Target: DUF1836 domain-containing protein from Carnobacteriaceae

Target sequence: MQEQSLLNYRKELLHFKIARWQELPNFDLYSDQVLKIVGSQLSFVHLPDGEFIITSTMINNYVKLGFLERPHKKKYERAHIAKLIVISLLKQILPLGDIQKGMALQIALHGEEEAYNIFCEELENAFKLIASVGIKENSSLLISDIRQDRLALKMVTLSVVSKLLTQKIISLDGLQAFDRQGENNNEK

Starting minibinder: MSDRSERFARFWKRSARLRARAASADDEDPEEGRREFRRLQWEQLADFLTPEQRRKFDEWLRELR

Structure prediction before any mutation:
Amino acid sequence: MQEQSLLNYRKELLHFKIARWQELPNFDLYSDQVLKIVGSQLSFVHLPDGEFIITSTMINNYVKLGFLERPHKKKYERAHIAKLIVISLLKQILPLGDIQKGMALQIALHGEEEAYNIFCEELENAFKLIASVGIKENSSLLISDIRQDRLALKMVTLSVVSKLLTQKIISLDGLQAFDRQGENNNEK
Amino acid sequence: MSDRSERFARFWKRSARLRARAASADDEDPEEGRREFRRLQWEQLADFLTPEQRRKFDEWLRELR
């Protein structure tokens, strides 16, 4: 049944974790290692056939467009990894230009390290909140005590996770519809 | 290239399975869940480091303790 598969997915949302700045490598990395790390952090994102959350071409494009600093001698640092995580995730719901403006604002307010950690905190909070949506009839969401400098961040992280849950439900409905069809035929 | 992306996608799929294992530990004890997440993440990281990077990785882990 779709209910069991969705329950399993809700558990993944509830227990979701993403690496903080201090948990990202503090030594230089090559591009293929960066792809592995960023993709591993974002492995929860479901993408259509043939699409990937991050590629070498995408990284090069972000550098060319000025969204990411140029690597030094083809090596990437912790700050590159953090930005690539944010860009790759948020581009699921926002144009790159809006993402850069938002990142620049957060970095101006908090610095790179703290801005990234705040993003991770809000993302994990959004996962916990969305994991509980619609489990019971008449459930509701309450967002309180919103700081002015976090409103956009709360909204974008909720948007991302809401999109992921929507995609999962649609995917399961298609699969469960076929399963129910086959199961009924067997009984009849 | 798409071939390289497909190899990374298989690596990333393994990462998703490891993440699910950490979620089980988190269900019993949230503090253990976070530790398990870090452990699995770092174990997977170590699999693709050069020897020089591995020495830096070991130094980094000691600093975190």
């Amino acid at each position: 049944m779709q209910e069991q598969s969705l329950l399993n997915y809700r558990k993944e949302l509830l227990h979701f974790k993403i690496a903080r700045w201090q948990e990202l490598p503090n030594f230089d990395l090559y591009s293929d290692q960066v792809l592995k790390i960023v993709g591993s952090q974002l492995s929860f994102v479901h993408l259509p056939d043939g699409e990937f959350i991050i590629t070498s071409t995408m990284i090069n494009n972000y550098v060319k467009l000025g969204f990411l600093e140029r690597p030094h001698k083809k090596k990437y640092e912790r700050a590159h990894i953090a930005k690539l995580i944010v860009i790759s995730l948020l581009k699921q719901i926002l144009p790159l230009g809006d993402i850069q403006k938002g990142m620049a604002l957060q970095i101006a307010l908090h610095g790179e390290e703290e801005a990234y950690n705040i993003f991770c905190e809000e993302l994990e909070n959004a996962f916990k909140l969305i994991a509980s949506v619609g489990i019971k009839e008449n459930s509701s969401l309450l967002i309180s005590d919103i700081r002015q400098d976090r409103l956009a961040l709360k909204m974008v992280t909720l948007s991302v996770v809401s999109k992921l849950l929507t995609q999962k439900i649609i995917s399961l409905d298609g699969l469960q519809a076929f399963d129910r069809q086959g199961e009924n035929n067997n009984e009849k | 290239m798409s071939d390289r992306s497909e190899r990374f996608a298989r690596f990333w799929k393994r990462s998703a399975r490891l993440r699910a294992r950490a979620a089980s530990a988190d269900d019993e004890d949230p503090e253990e869940g976070r530790r398990e997440f870090r452990r699995l993440q770092w174990e997977q990281l170590a699999d693709f480091l050069t020897p020089e990077q591995r020495r830096k990785f070991d130094e980094w882990l000691r600093e975190l303790r």

All structures and binding effects described here are computed predictions and would need to be confirmed by experiment.

## Variant 1: E63D/L64V

E63D/L64V scores level with the starting design, which remains the parent (the best design so far). Both positions lie at the end of the binder's helix 3. Glu63 only grazes target Asn26, and the shorter Asp makes no lasting contact, while Val64 brushes target Gln22 as lightly as Leu did. There seems to be little here for a shorter side chain to lose.

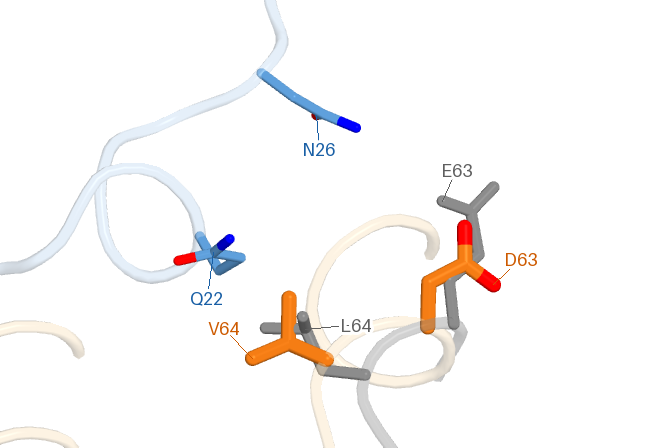
E63D and L64V beside target Gln22 and Asn26, with old side chains in gray, new ones in orange and target residues in blue. Here and below, any dashes link polar atoms that lie close in one sampled model; the text counts only contacts that most of the models share.

## Variant 2: F8V/A16S

F8V/A16S also ties with the parent and is not kept. In helix 1, Phe8 rests against target Asp32, Leu35 and Lys36, and the smaller Val loses touch with them. Ser16, like Ala, just skims target Ser43. Binder Trp12 already covers Leu35 and Lys36 and now reaches target Ile53 too, which may cushion the loss of the ring.

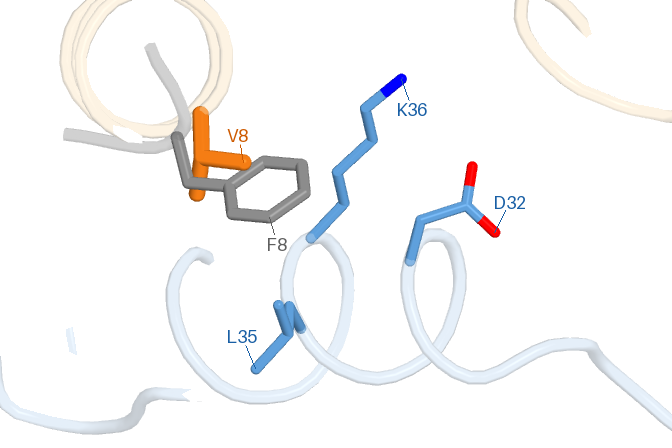
F8V with target Asp32, Leu35 and Lys36.

## Variant 3: R34K/W60F

With R34K/W60F the score is essentially unchanged, and the parent stays. Arg34, in helix 2, lies against target Lys17, hydrogen-bonds to the Ile18 backbone and forms salt bridges with Glu23 and Glu124. Lys keeps the charge but only grazes Lys17. In helix 3, Phe60 covers the same target stretch as Trp, Glu23 to Asn26. A new salt bridge from binder Arg4 to target Asp32 may offset some of the losses.

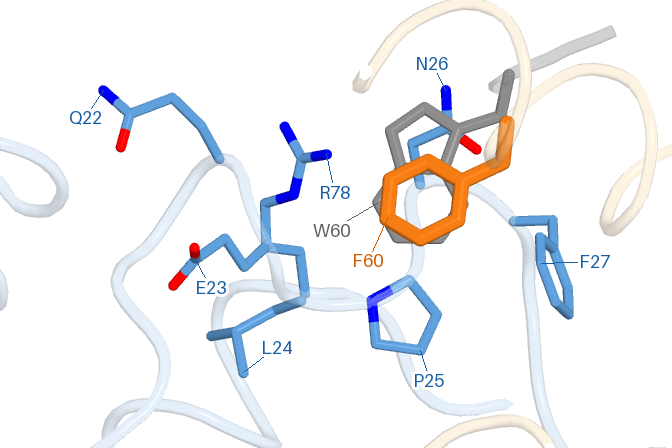
W60F against the target segment from Gln22 to Phe27, with Arg78 also drawn.

## Variant 4: L45I/Q53I

L45I/Q53I scores below the parent and is dropped. Ile45, in helix 2, keeps the contacts Leu had with target Pro25 and Ile37. In helix 3, Ile53 still meets target Phe27, but a hydrocarbon side chain cannot replace the hydrogen bonds from Gln53 to the target's Asp28 backbone and Gln33. Their loss is the likelier cause, though the substitutions are not tested separately.

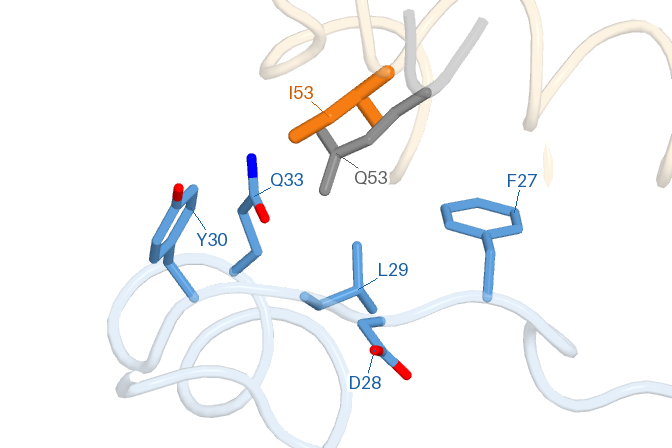
Q53I with target Phe27, Asp28, Tyr30 and Gln33.

## Variant 5: A9K/A16G

A9K/A16G scores about the same as the parent and is not adopted. Ala9 in helix 1 has no stable partner, whereas the longer Lys reaches target Phe52. Gly16 stays at the fringe of target Ser43, and binder Arg19 loses its hydrogen bond to the target's Ser40 backbone. These small changes appear either to cancel or to matter little.

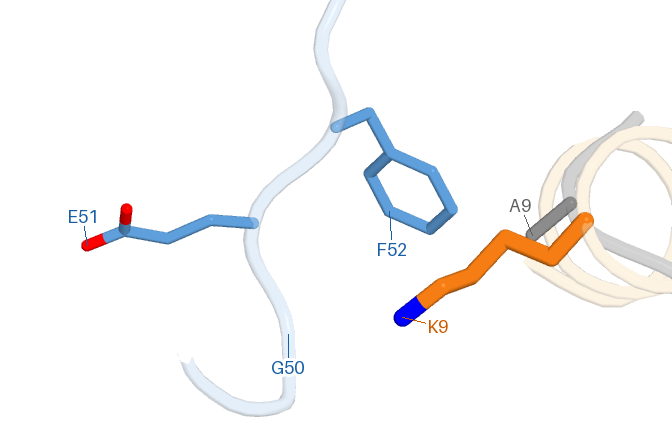
A9K near target Gly50, Glu51 and Phe52.

## Variant 6: G33P/R34Q

The score holds steady for G33P/R34Q, leaving the parent in place. In helix 2, Pro33 gives up the faint contact Gly had with target Lys17. Neutral Gln34 cannot form the arginine's salt bridges, but it stays against Lys17 and hydrogen-bonds to the target's His15 backbone. It also removes a positive charge from beside target Arg20. In this background, Arg34 seems replaceable.

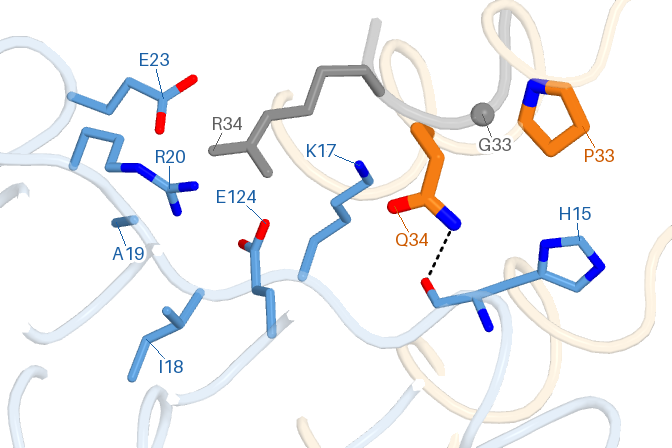
G33P and R34Q among target His15, Lys17, Ile18, Arg20, Glu23 and Glu124.

## Variant 7: E6Q/K56E

E6Q/K56E scores neither above nor below the parent and is set aside. Position 6 in helix 1 has no regular target partner as Glu or Gln. In helix 3, Glu56 leans on target Phe27 just as Lys did. The tolerated charge reversal suggests that this contact uses the carbon stem that both side chains share.

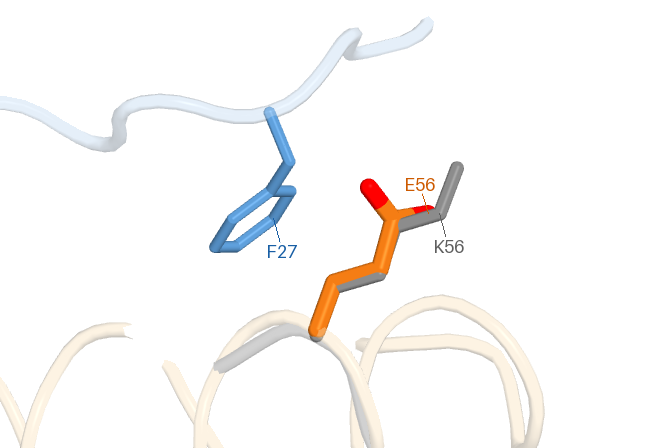
K56E next to target Phe27.

## Variant 8: W12L/Q41W

W12L/Q41W scores above the parent and replaces it. In helix 1, Trp12 touches target Leu35, Lys36, Gly39, Phe52 and Ile54 and hydrogen-bonds to the backbone of Leu35 and Lys36. Leu retains only Gly39 and Phe52, while neighboring binder Phe8 picks up Phe52.

In helix 2, binder Gln41 trades a hydrogen bond with the target's own Gln41 for a large indole that lies against target Ala19 and Ile37 and bonds to the Glu23 backbone. Binder Trp42 now bonds to that backbone as well. Fuller packing around position 41 is a plausible source of the gain, but neither substitution is isolated.

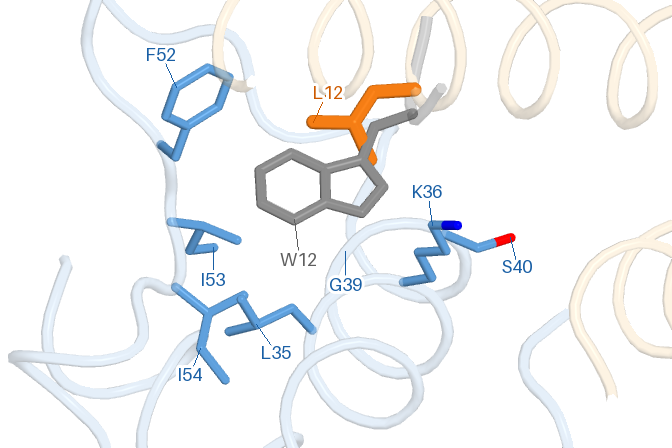
W12L with target Leu35, Lys36, Gly39, Phe52 and Ile54.

## Variant 9: F48Q/Q53T

F48Q/Q53T falls below the new parent and is discarded. Phe48, in helix 2, spreads across target Gln33, Lys36 and Ile37, with its backbone hydrogen-bonded to Gln33. Polar Gln48 engages only Lys36, though it adds a hydrogen bond there. Thr53 keeps target Phe27 and the bond to Gln33 but does not reach the Asp28 backbone. Either the lost aromatic surface or the lost reach could explain the drop.

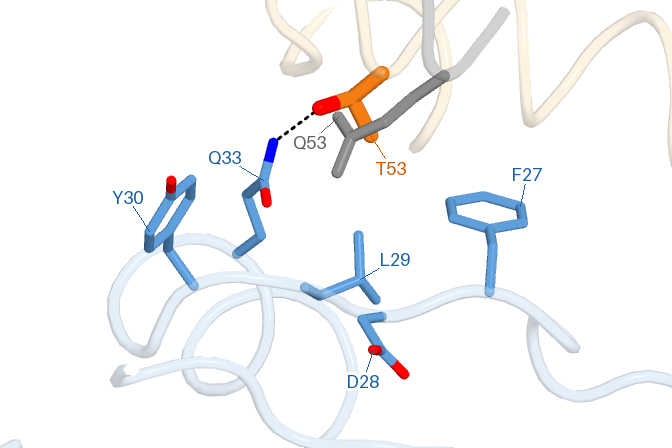
Q53T with target Phe27, Asp28, Tyr30 and Gln33.

## Variant 10: A23L/F48G

A23L/F48G scores below the parent, so neither substitution is kept. Leu23 in helix 1 extends the alanine's contact with target His15 to include Lys17. Gly48 preserves the backbone hydrogen bond to target Gln33 but has no side chain to cover Gln33, Lys36 and Ile37, and glycine tends to weaken helices. Together with variant 9, this suggests that the ring at position 48 matters.

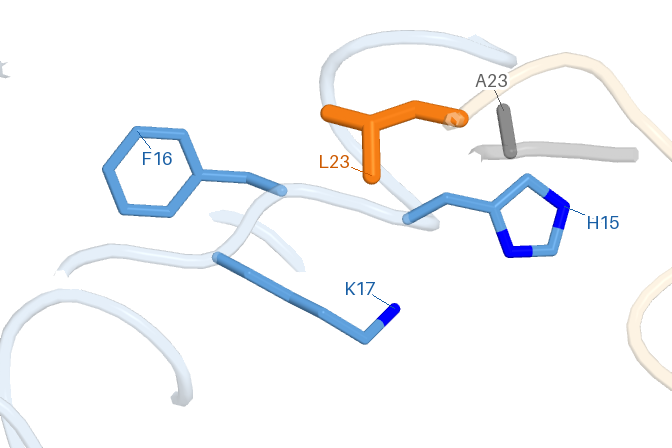
A23L beside target His15, Phe16 and Lys17.

## Variant 11: R34Q/Q53N

R34Q/Q53N scores far below the parent and is rejected. Gln34 retains only the contact with target Lys17, without the bond to the His15 backbone seen in variant 6. Asn53 has the amide of Gln on a shorter stem, and it keeps target Phe27 and Gln33 but misses the Asp28 backbone. Binder Trp42 also loses its bond to the target's Glu23 backbone.

Since R34Q is tolerated in variant 6, suspicion falls on position 53. The parent has changed since then, however, and the two losses may compound.

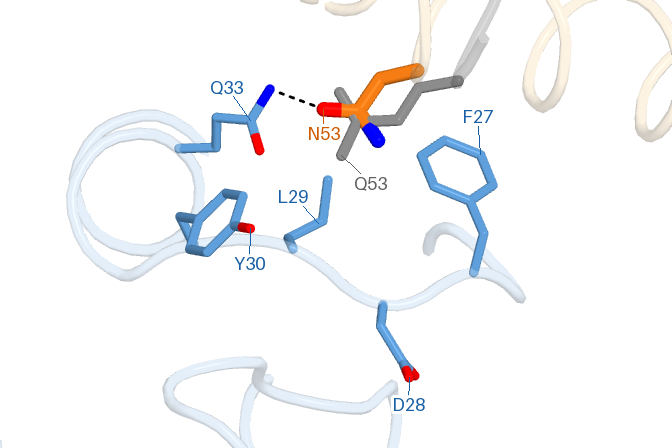
Q53N with target Phe27, Asp28, Tyr30 and Gln33.

## Variant 12: S5D/F11W

S5D/F11W comes out even with the parent and is not carried forward. In helix 1, Asp5 touches target Phe52 as Ser did. Trp11 keeps the phenylalanine's contacts with target Lys36 and Ser40 and adds a hydrogen bond to the Lys36 backbone. The site accommodates the larger ring, but the extra bond brings no evident gain in predicted binding.

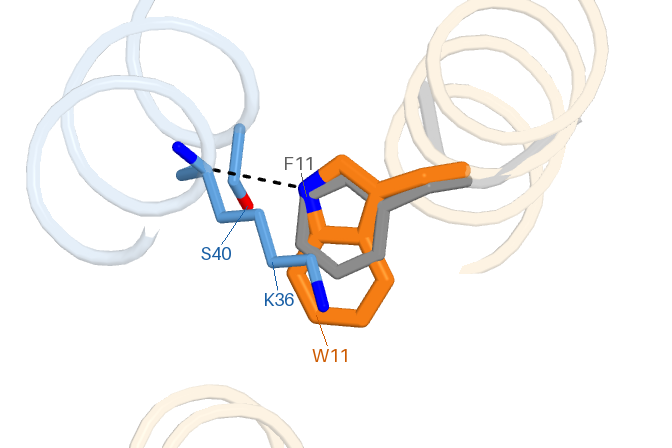
F11W against target Lys36 and Ser40.

## Variant 13: W41H/W42N

W41H/W42N scores on a par with the parent, which is retained. His41 loses the indole's contacts with target Ala19 and Ile37, but it keeps the bond to the Glu23 backbone, rests against that residue and hydrogen-bonds to target Gln41. Next to it in helix 2, Asn42 gives up the hold Trp had on Glu23. A smaller, polar ring can apparently serve at position 41, so hydrophobic bulk there is unlikely to be the whole explanation for variant 8.

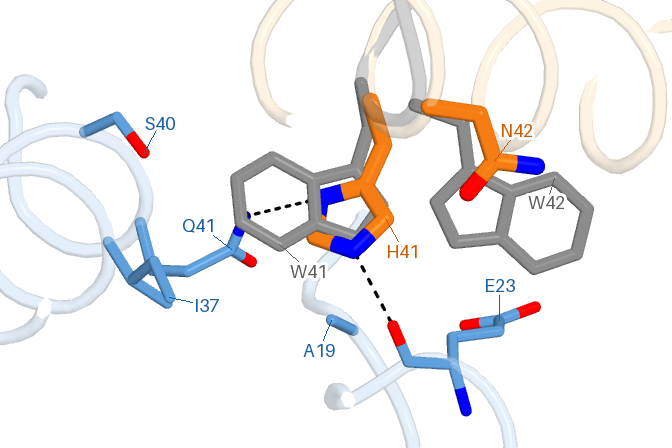
W41H and W42N with target Ala19, Glu23, Ile37 and Gln41.

## Variant 14: R34M/L49K

R34M/L49K lands below the parent and is dropped. Met34 lacks the arginine's charge and hydrogen-bond donors and makes no lasting contact, while binder Asp26 lets go of target His15. In the loop after helix 2, Leu49 sits against target Phe27, whereas Lys turns to Tyr30 and forms a salt bridge with Asp32. Binder Asp47 also ends up near that like-charged Asp32. The new salt bridge does not appear to repay these disruptions.

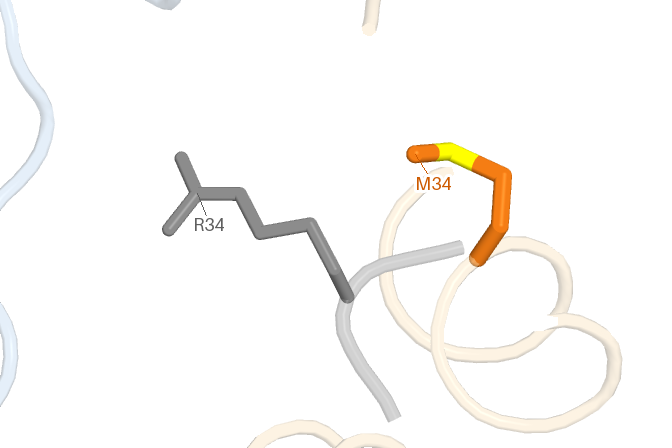
R34M with the old binder overlaid on the new pose, where no target residue is near enough to be drawn.

## Variant 15: R38V/Q44M

R38V/Q44M leaves the score about where it was, and the parent stands. In helix 2, Val38 still touches target Glu23 but cannot form the arginine's salt bridge. Met44 replaces the hydrogen bond from Gln to target Ser40 with a simple packing contact, and binder Ser15 loses its bond to Ser40 too. These polar links seem dispensable, perhaps in part because binder Arg34 can also pair with Glu23.

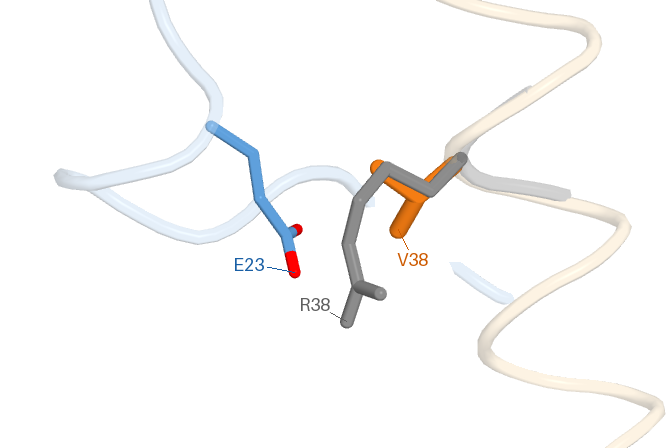
R38V beside target Glu23.

## Variant 16: F8H/R34N

F8H/R34N scores below the parent and is not kept. His8 meets the same target residues as Phe (Leu35, Lys36 and Phe52), though a more polar ring may suit that largely nonpolar patch less well. The short Asn34 hydrogen-bonds to target Lys17 but loses the Ile18 backbone and the salt bridges to Glu23 and Glu124. Binder Trp42 also disengages from Glu23. Either substitution could be responsible.

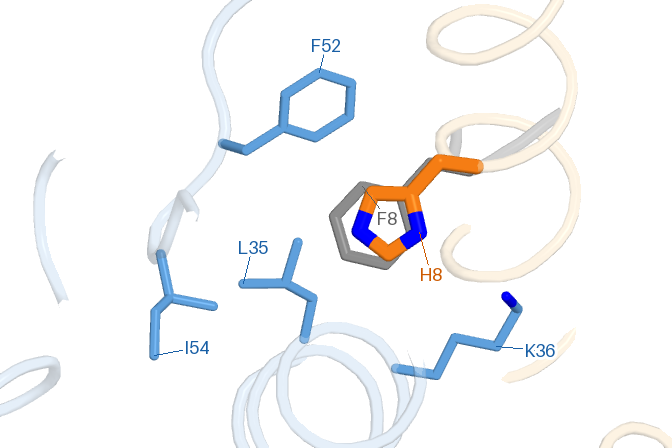
F8H with target Leu35, Lys36, Phe52 and Ile54.

## Variant 17: A16E/F37W

A16E/F37W scores above the parent and takes its place. Where Ala16 in helix 1 only skims target Ser43, the longer Glu lies against it and hydrogen-bonds to His46. In helix 2, Trp37 covers target Lys17, Ile18 and Ala19, as Phe did, with a larger ring.

Nearby, binder Trp41 shifts, giving up target Ile37 and the bond to the Glu23 backbone for contacts with Glu23 and Leu24 and a hydrogen bond to Ser40. The gain could come from the added reach at position 16, from this repacking or from both.

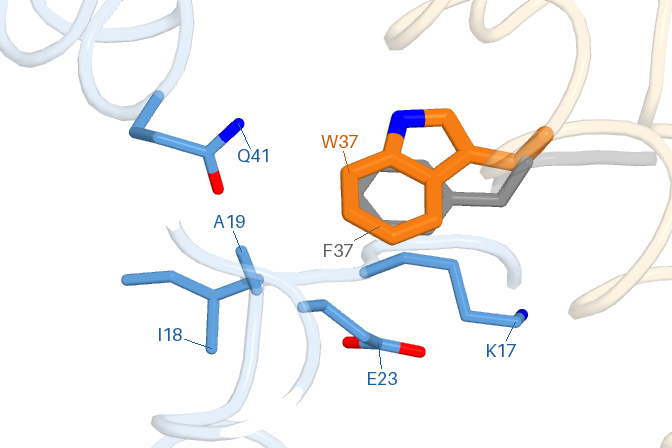
F37W with target Lys17, Ile18, Ala19, Glu23 and Gln41.

## Variant 18: F8P/W60F

F8P/W60F scores far below the parent and is discarded. Pro8 loses target Leu35, Lys36 and Phe52. Binder Ser5 and Ala9 also part from Phe52, and Phe11 from Lys36, which fits a proline distorting helix 1. Phe60 holds only target Asn26 out of the stretch from Glu23 to Asn26 that Trp covers. W60F is tolerated in variant 3, so the proline is the likelier cause, although Phe60 fits less fully here.

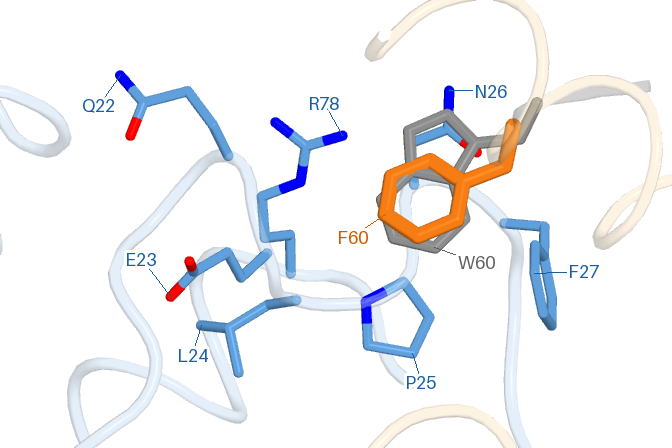
W60F against the target segment from Gln22 to Phe27, with Arg78 also drawn.

## Final design

The best design overall is variant 17, which carries W12L/A16E/F37W/Q41W. It scores far above the starting design, and its interface is predicted with confidence.

Final sequence: MSDRSERFARFLKRSERLRARAASADDEDPEEGRREWRRLWWEQLADFLTPEQRRKFDEWLRELR

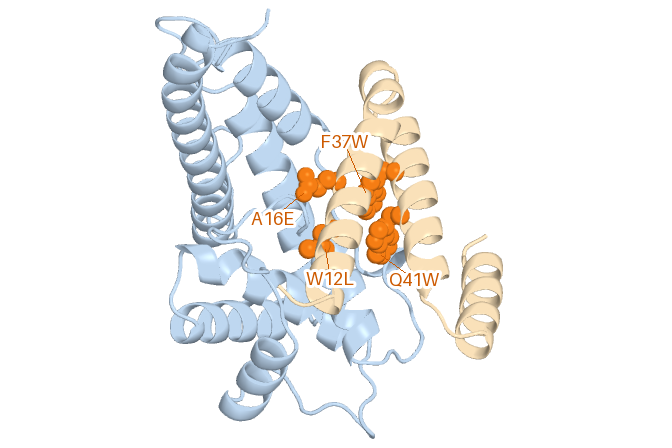
The final complex, with the target in pale blue, the binder in pale orange and the side chains that differ from the start as orange spheres.

## What the predictions favor

Because the substitutions come in pairs, preferences at single positions are inferences. In helix 1, the predictions favor a nonpolar ring at binder position 8 against target Leu35, Lys36 and Phe52, with Leu12 beside it. Removing that ring is tolerated only in a variant that still has Trp12. Position 11 accepts Phe or Trp, and Glu16, introduced together with Trp37, extends the interface to target Ser43 and His46.

In helix 2, they favor aromatic side chains: Trp37 over target Lys17 to Ala19, Trp or His at position 41 near target Glu23, and Phe48 across target Gln33, Lys36 and Ile37. Arg is the safest choice at position 34, where it pairs with target Glu23 and Glu124. It is replaceable in the starting design, but every variant that removes it after W12L/Q41W scores lower.

Around target Phe27, they favor keeping binder Leu49 and especially Gln53, whose length and amide let it bond to both the Asp28 backbone and Gln33. Trp60 covers the adjoining target stretch from Glu23 to Asn26.

The changes to avoid are proline at position 8, loss of the ring at 48, and shorter or nonpolar side chains at 53. Binder positions 5, 6, 9, 38, 42, 44, 56, 63 and 64 tolerate the substitutions tried, with no clear gain in predicted binding.